The target was the DUF1707 domain-containing protein of Synechococcaceae cyanobacterium SM2_3_1.

Target sequence: MDIASVRAIVDRALADGKLTAAEHDEIEAAILADGVVTVEEMELLESIAEQVRQGQIELIGPDGRPV

Starting minibinder sequence: SAQLYFPQFIFNALQGLAKILKKGPKIRVLKLIIKILTDNIRDMRIFRRRTTSKRDKREVQKLINKSLRLKKEMRRVLKEAKAAVKASGGKENQ

Predicted structure:
């Protein structure tokens, strides 16, 4: 399933501190793709949300500029 | 507004996951959905208080309202899931 793809995006975003609009679209698609909900997927989504909230990840808008 | 992009992303993901869970609810997953949704609502309310844009206030209020409805539905599903576990445990003792 696509959890590994989501982890790769998250790891890269944590490394450079930025999450693009395309990347979070990919995360949404990957989480929903297999029709199964796991605790691991939920914890990963919670982690992304918390890191954005705390400022560890900066959101980059569709225009390539920080939100 | 671009500032609503992330709260909208969180809501969209949770709404999609909620549809999947109606086929086979898991108590631990339901609790996590409710927590993430609650945190997202809190952040949207902070944004609503801080913004000077009347358009952004209106748009974030719509998203808050949608999120509150989803939270209510997830709490109902959680209550039913807990009740089903209790009923099953009672039968096993009988």
């Amino acid at each position: 399933m696509d959890i590994a793809s989501v982890r790769a995006i998250v790891d890269r975003a944590l490394a450079d501190g930025k999450l693009t609009a395309a990347e979070h679209d990919e995360i949404e698609a990957a989480i929903l793709a297999d029709g199964v909900v796991t605790v691991e997927e939920m914890e990963l989504l919670e982690s992304i949300a918390e890191q954005v909230r705390q400022g560890q990840i900066e959101l980059i808008g569709p225009d390539g500029r920080p939100v | 507004s671009a500032q609503l992009y992330f709260p909208q992303f969180i809501f969209n993901a949770l709404q999609g996951l909620a549809k999947i869970l109606k086929k086979g609810p898991k108590i631990r997953v339901l609790k996590l959905i409710i927590k993430i949704l609650t945190d997202n609502i809190r952040d949207m309310r902070i944004f609503r208080r801080r913004t000077t844009s009347k358009r952004d206030k209106r748009e974030v209020q719509k998203l808050i309202n949608k999120s509150l409805r989803l939270k209510k539905e997830m709490r109902r599903v959680l209550k039913e899931a807990k009740a089903a576990v209790k009923a099953s445990g009672g039968k096993e003792n009988q």

All structures and binding effects described here came from calculation rather than from experiment.

## Candidate 1: L14E

The replacement L14E was predicted to weaken binding. Leu14, in the binder's first helix, had made only marginal contact with the target's Met42 and Leu45, and with glutamate there the binder could not be placed reliably. A charge beside these nonpolar side chains was probably costly to desolvate. The starting design remained the parent sequence.

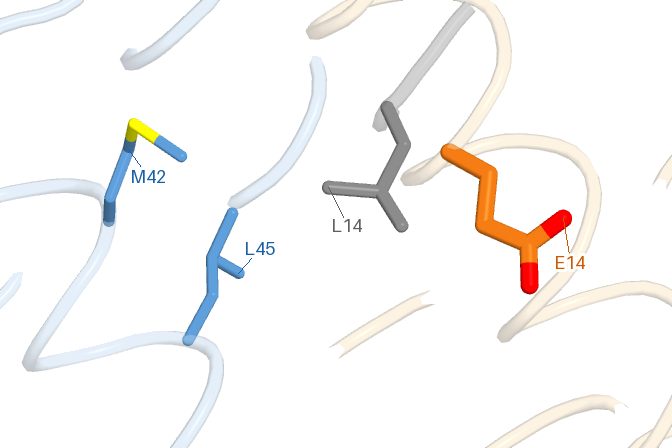
L14E beside target Met42 and Leu45, with the old side chain in gray, the new one in orange and target residues in blue. Throughout, dashed lines are the polar contacts of just the one model drawn; the text counts only contacts that most of the models share.

## Candidate 2: K26Y and L32H

Together, K26Y and L32H were disfavored by the calculation. Lys26, in the binder's loop, had grazed target Val37, while Leu32, in its second helix, had rested against target Met42. No reliable binding pose emerged. Polar histidine may have been a poor partner for methionine, but its effect could not be separated from that of the loop replacement.

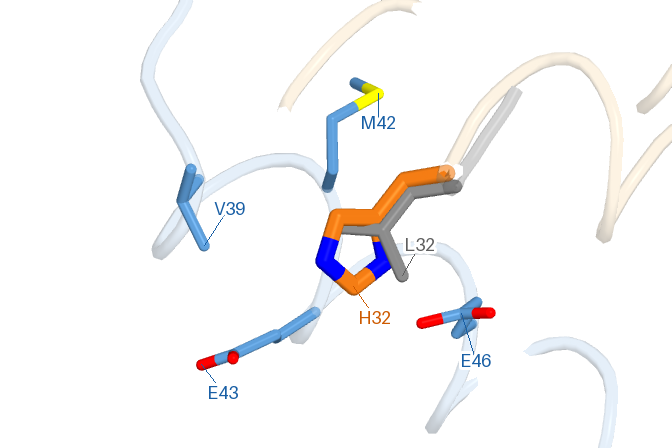
L32H with target Val39, Met42, Glu43 and Glu46.

## Candidate 3: Y5M

Predicted binding was greatly improved by Y5M. Tyr5, early in the binder's first helix, had lain against the target's Ala21 and His24. Methionine retained both contacts and also reached Gly61 in a target loop. A flexible, unbranched side chain presumably fitted between helix and loop more easily than a rigid aromatic ring. This candidate became the parent sequence.

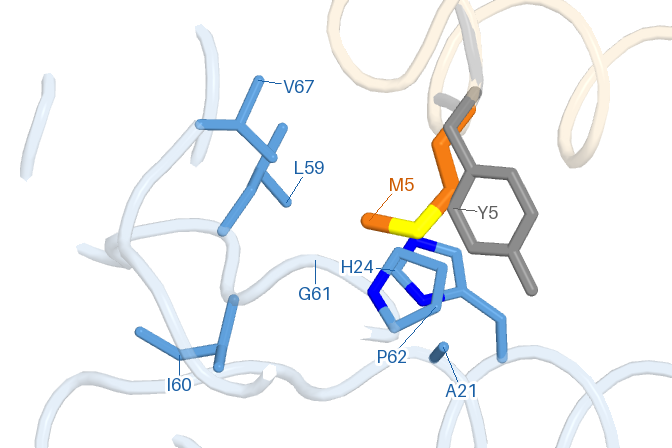
Y5M among target Ala21, His24, Gly61 and neighboring residues.

## Candidate 4: G16I and R28F

Combining G16I with R28F greatly reduced predicted binding. In the first helix, Gly16 had only skimmed target Leu32, whereas isoleucine met the target's loop residues Val36 and Val37. In the second, Arg28 had leaned on target Val39, which phenylalanine scarcely reached. The binder's Phe6, Ile10 and Leu17 also lost target Val52, Leu45 and Ile31, respectively, although Met5 and Phe9 gained contacts. Added bulk at either site may have shifted the binder out of its seat.

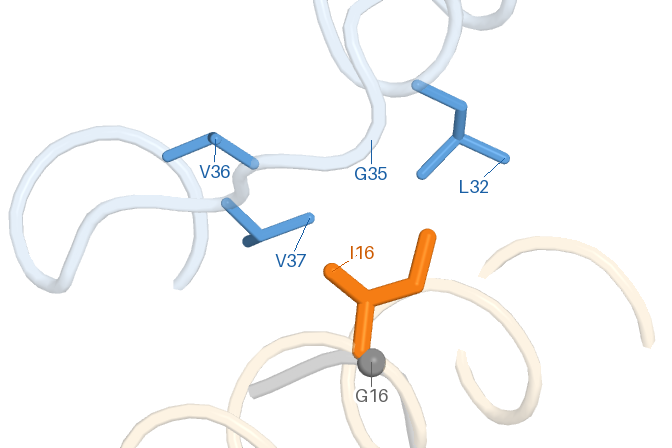
G16I near target Leu32, Val36 and Val37, with the old binder laid onto the new pose.

## Candidate 5: A2V and F6Y

The first-helix pair A2V and F6Y was strongly disfavored by the calculation. Valine made firmer contact with target Val67 than alanine had. Binder Phe6 had sat among the target's His24, Ile48, Ala49, Val52 and Leu59; tyrosine lost Ile48, and binder Ile10 parted from target Leu45. This largely nonpolar pocket may have accommodated a hydroxyl poorly, though neither replacement was tested alone.

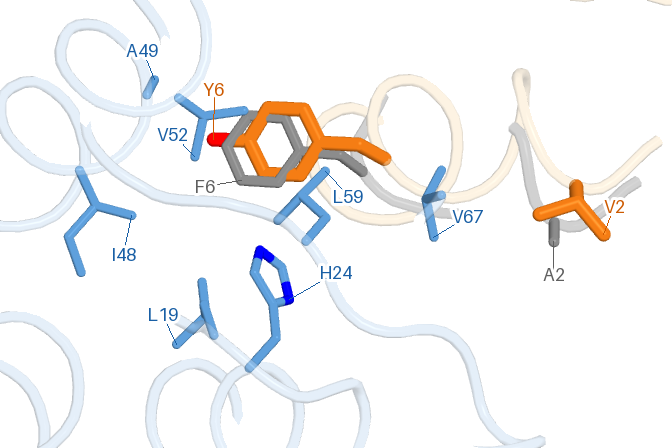
F6Y and A2V with target His24, Ile48, Ala49, Val52, Leu59 and Val67.

## Candidate 6: K26M

With K26M, the design was much less likely to bind, by the model. In the parent sequence, loop residue Lys26 now formed a hydrogen bond to the backbone of target Val37. Methionine merely brushed Val37 and nearby Val39. Because it approximates lysine's length but has no side-chain donor, the result suggested that the terminal amino group mattered.

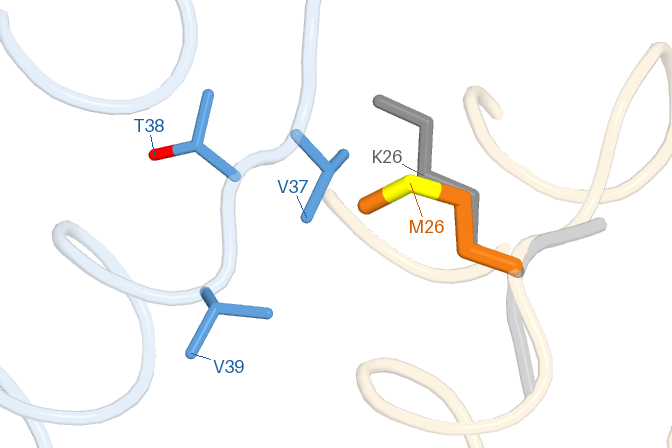
K26M beside target Val37, Thr38 and Val39.

## Candidate 7: M5I and N12K

M5I and N12K, both in the first helix, were together predicted to weaken binding considerably. Ile5 met target Pro62 but gave up methionine's contacts with Ala21, His24 and Gly61, and binder Phe6 also lost target His24. Lys12 lay more closely against target Glu28 than asparagine had. Branched isoleucine plausibly lacked the reach of methionine, although the lysine could also have contributed.

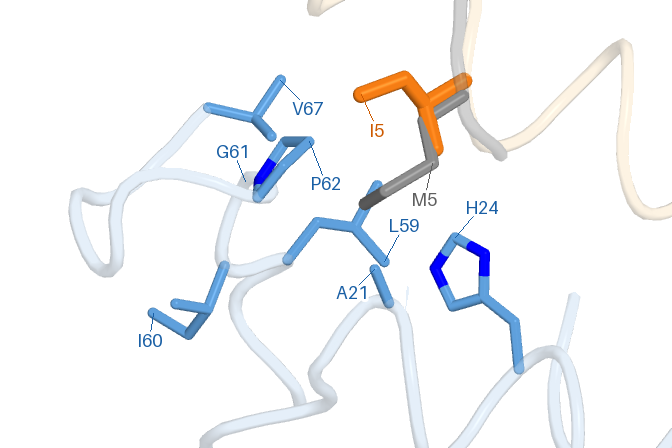
M5I near target Ala21, His24, Gly61 and Pro62.

## Candidate 8: L17Y and R28E

L17Y with R28E left predicted binding essentially unchanged. Leu17, in the first helix, had contacted the target's Ile31, Leu32, Val37 and Met42, and tyrosine exchanged Leu32 for Met1 within that set. Binder Glu28 kept only a trace of arginine's contact with target Val39, while binder Leu14 settled against target Leu45. The replacements may each have been tolerated, or their effects may have cancelled. Neither was carried forward.

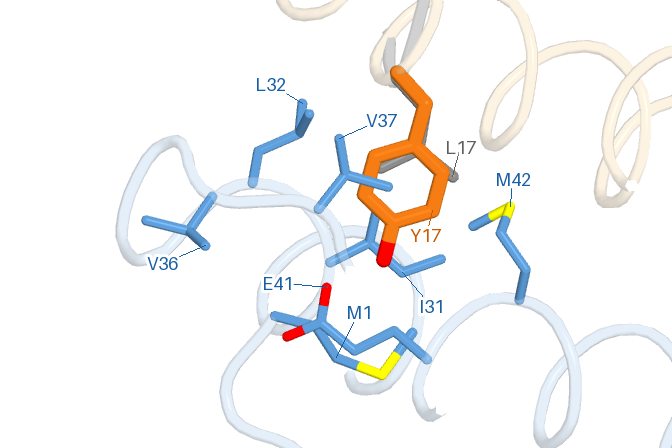
L17Y among target Met1, Ile31, Leu32, Val37 and Met42.

## Candidate 9: R28W

On its own, R28W sharply reduced predicted binding. Tryptophan at this second-helix position rested on target Val39, as arginine had, so the contacts did not explain the result. Both candidates with an aromatic residue here fared badly and the one with glutamate did not, which hinted that a bulky ring mattered more than the lost positive charge.

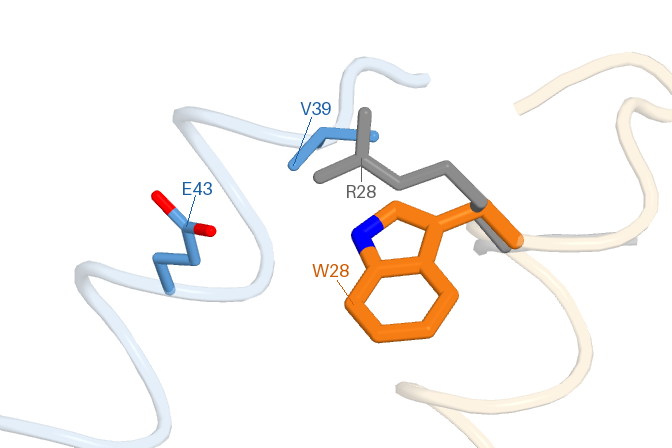
R28W with target Val39 and Glu43.

## Candidate 10: K26L and L32Y

The candidate carrying K26L and L32Y was far less likely to bind, by the model, and yielded no dependable pose. Leucine could not reproduce the hydrogen bond from Lys26 to the backbone of target Val37. Tyrosine may also have been too large for the place that binder Leu32 had occupied against target Val39 and Met42. The share of each remained uncertain.

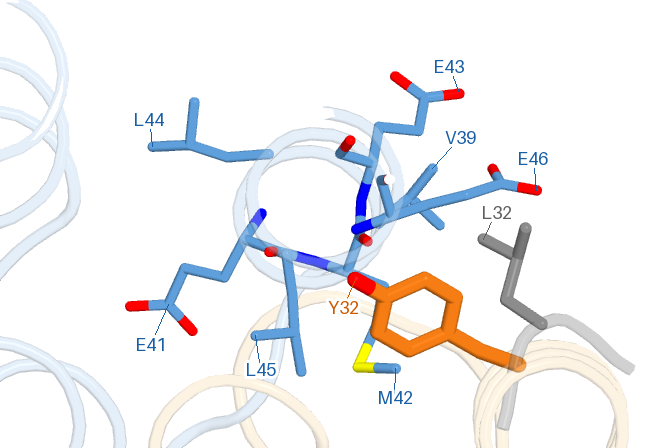
L32Y near target Val39, Met42 and Glu46, with the variant laid onto the earlier design's pose.

## Candidate 11: I10W

I10W was disfavored by the calculation. Ile10, in the first helix, had contacted target Leu45, and tryptophan extended to Ala49 as well. However, binder Phe6 lost the target's Ile48 and Ala49, and binder Met5 lost His24. The large indole appeared to displace its neighbors, a cost not offset by new contacts such as a salt bridge from binder Arg28 to target Glu43.

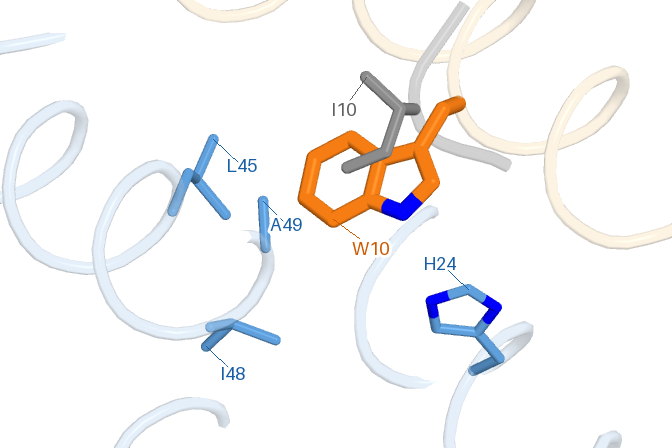
I10W with target His24, Leu45, Ile48 and Ala49.

## Candidate 12: K26A

Shortening the loop lysine through K26A was predicted to weaken binding greatly. The hydrogen bond to target Val37 disappeared, alanine found no persistent partner, and binder Val29 lost target Met42. Together with K26M, this supported the inference that lysine tethered the binder's loop to the target backbone.

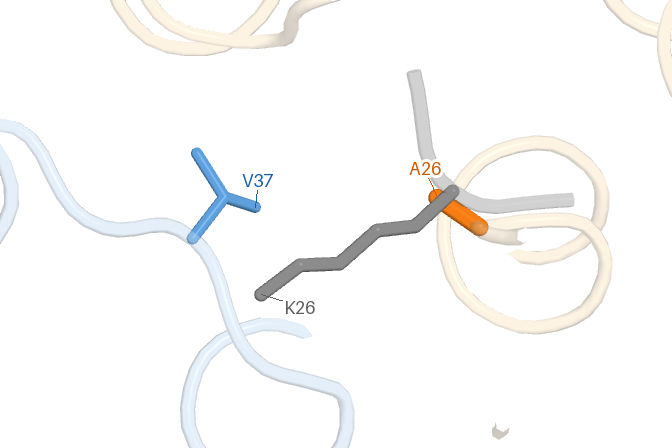
K26A beside target Val37.

## Candidate 13: G16A and D39P

When G16A and D39P were combined, predicted binding was reduced. Ala16 made fuller contact with target Leu32 than glycine had, and Pro39 met target Arg53 while removing a negative charge near target Glu46. Yet the binder's Phe6, Ile10 and Leu17 lost target Ile48, Leu45 and Leu32, respectively. Proline lacks a backbone amide hydrogen and may have distorted the second helix, although crowding at position 16 was also possible.

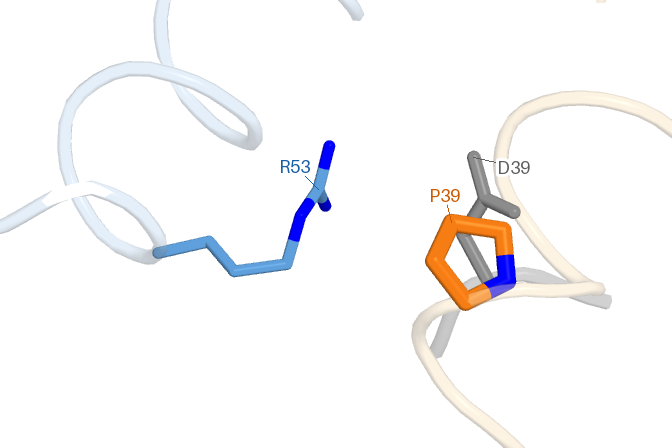
D39P with target Arg53.

## Candidate 14: I10S

I10S made the design much less likely to bind, by the model. In place of isoleucine's nonpolar contact with target Leu45, serine formed hydrogen bonds to target Glu28 through both side chain and backbone. Contacts changed along the first helix, with binder Met5 and Phe6 both leaving target His24. The new polar bonds apparently could not replace a hydrophobic contact that had helped position the helix.

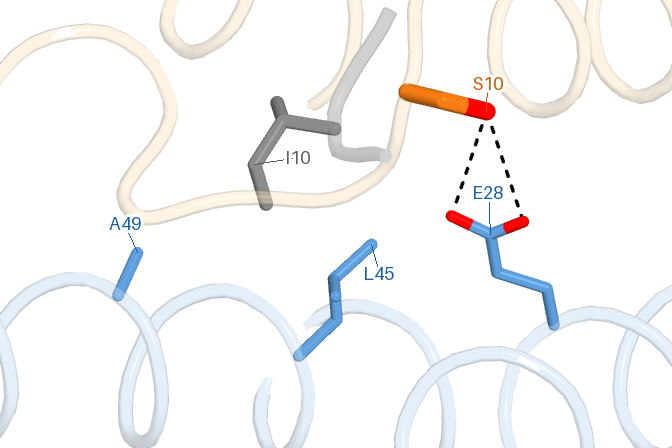
I10S near target Glu28, Leu45 and Ala49.

## Candidate 15: M5D

Introducing M5D reduced predicted binding. Where methionine had spanned the target's Ala21, His24 and Gly61, aspartate retained only a glancing contact with His24. A short, charged side chain seemed ill suited to a site that had accommodated a longer, nonpolar one.

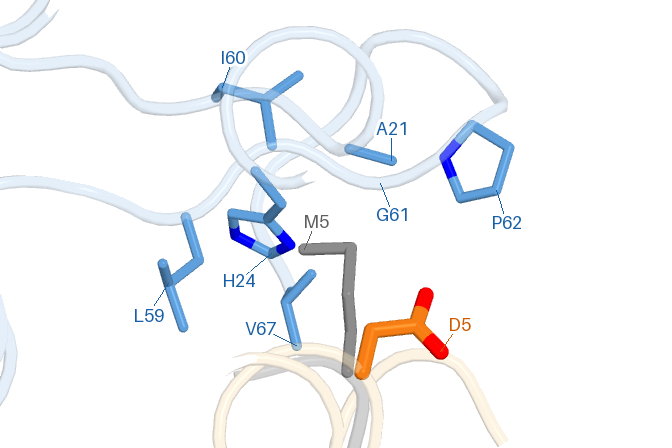
M5D with target Ala21, His24, Gly61 and neighboring residues.

## Candidate 16: A13V and I33V

The pair A13V and I33V was favored by the calculation. Ala13, in the first helix, had hardly reached the target, whereas valine sat against its Glu28 and Ile31. In the second helix, Val33 kept little of isoleucine's contact with target Met42; binder Val29 also lost Met42, while binder Ile36 gained target Leu45. Better filling at position 13 was a plausible cause, but neither replacement was isolated. Both were carried forward.

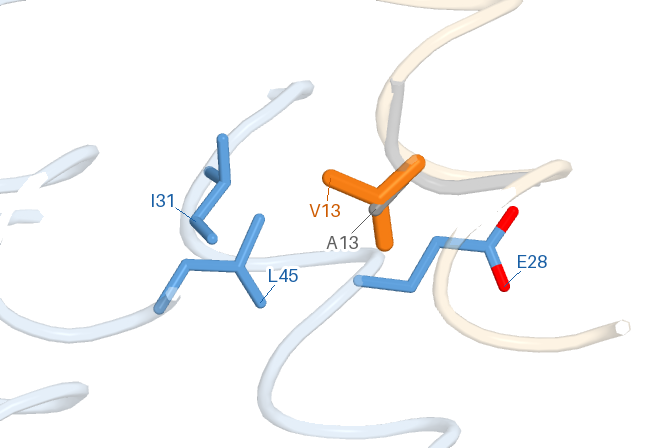
A13V among target Glu28, Ile31 and Leu45.

## The resulting design and the target's preferences

Candidate 16, which combined Y5M, A13V and I33V, ranked highest overall. Its predicted binding was greatly improved over the starting design, and its interface was modelled with confidence.

Final sequence: SAQLMFPQFIFNVLQGLAKILKKGPKIRVLKLVIKILTDNIRDMRIFRRRTTSKRDKREVQKLINKSLRLKKEMRRVLKEAKAAVKASGGKENQ

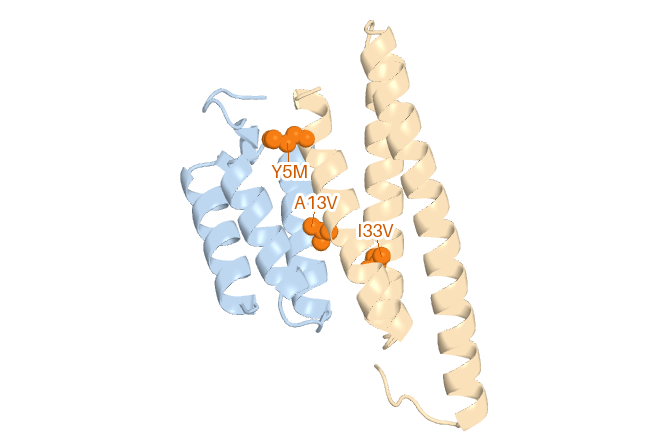
The final complex, with the target in pale blue, the binder in pale orange and the side chains of Met5, Val13 and Val33 as orange spheres.

The predictions favored a nonpolar face along the binder's first helix. Phe6 occupied the pocket around target Ile48, Val52 and Leu59; Phe9, which was never varied, lay across target His24, Ile27, Glu28 and Leu45; and Leu17 met the patch around target Ile31 and Met42. Flexible methionine was preferred at position 5, and medium-sized, aliphatic isoleucine at position 10. Valine at position 13 was favored in combination with valine at 33.

Beyond that helix, the calculations favored Lys26 as a hydrogen-bond donor to the backbone of target Val37. Binder Leu32 covered target Val39 and Met42, and the unvaried Lys35 and Asp43 formed salt bridges with target Glu46 and Arg53, respectively.

The predictions argued against acidic residues at binder positions 5 and 14, a very large or small polar residue at 10, any tested substitute for Lys26, and tryptophan at 28. Evidence against tyrosine at 6, larger residues at 16, aromatic rings at 32 and proline at 39 was less direct, since it came only from paired replacements. In general, new contacts were not favored when they came at the expense of those made by Phe6 and Ile10.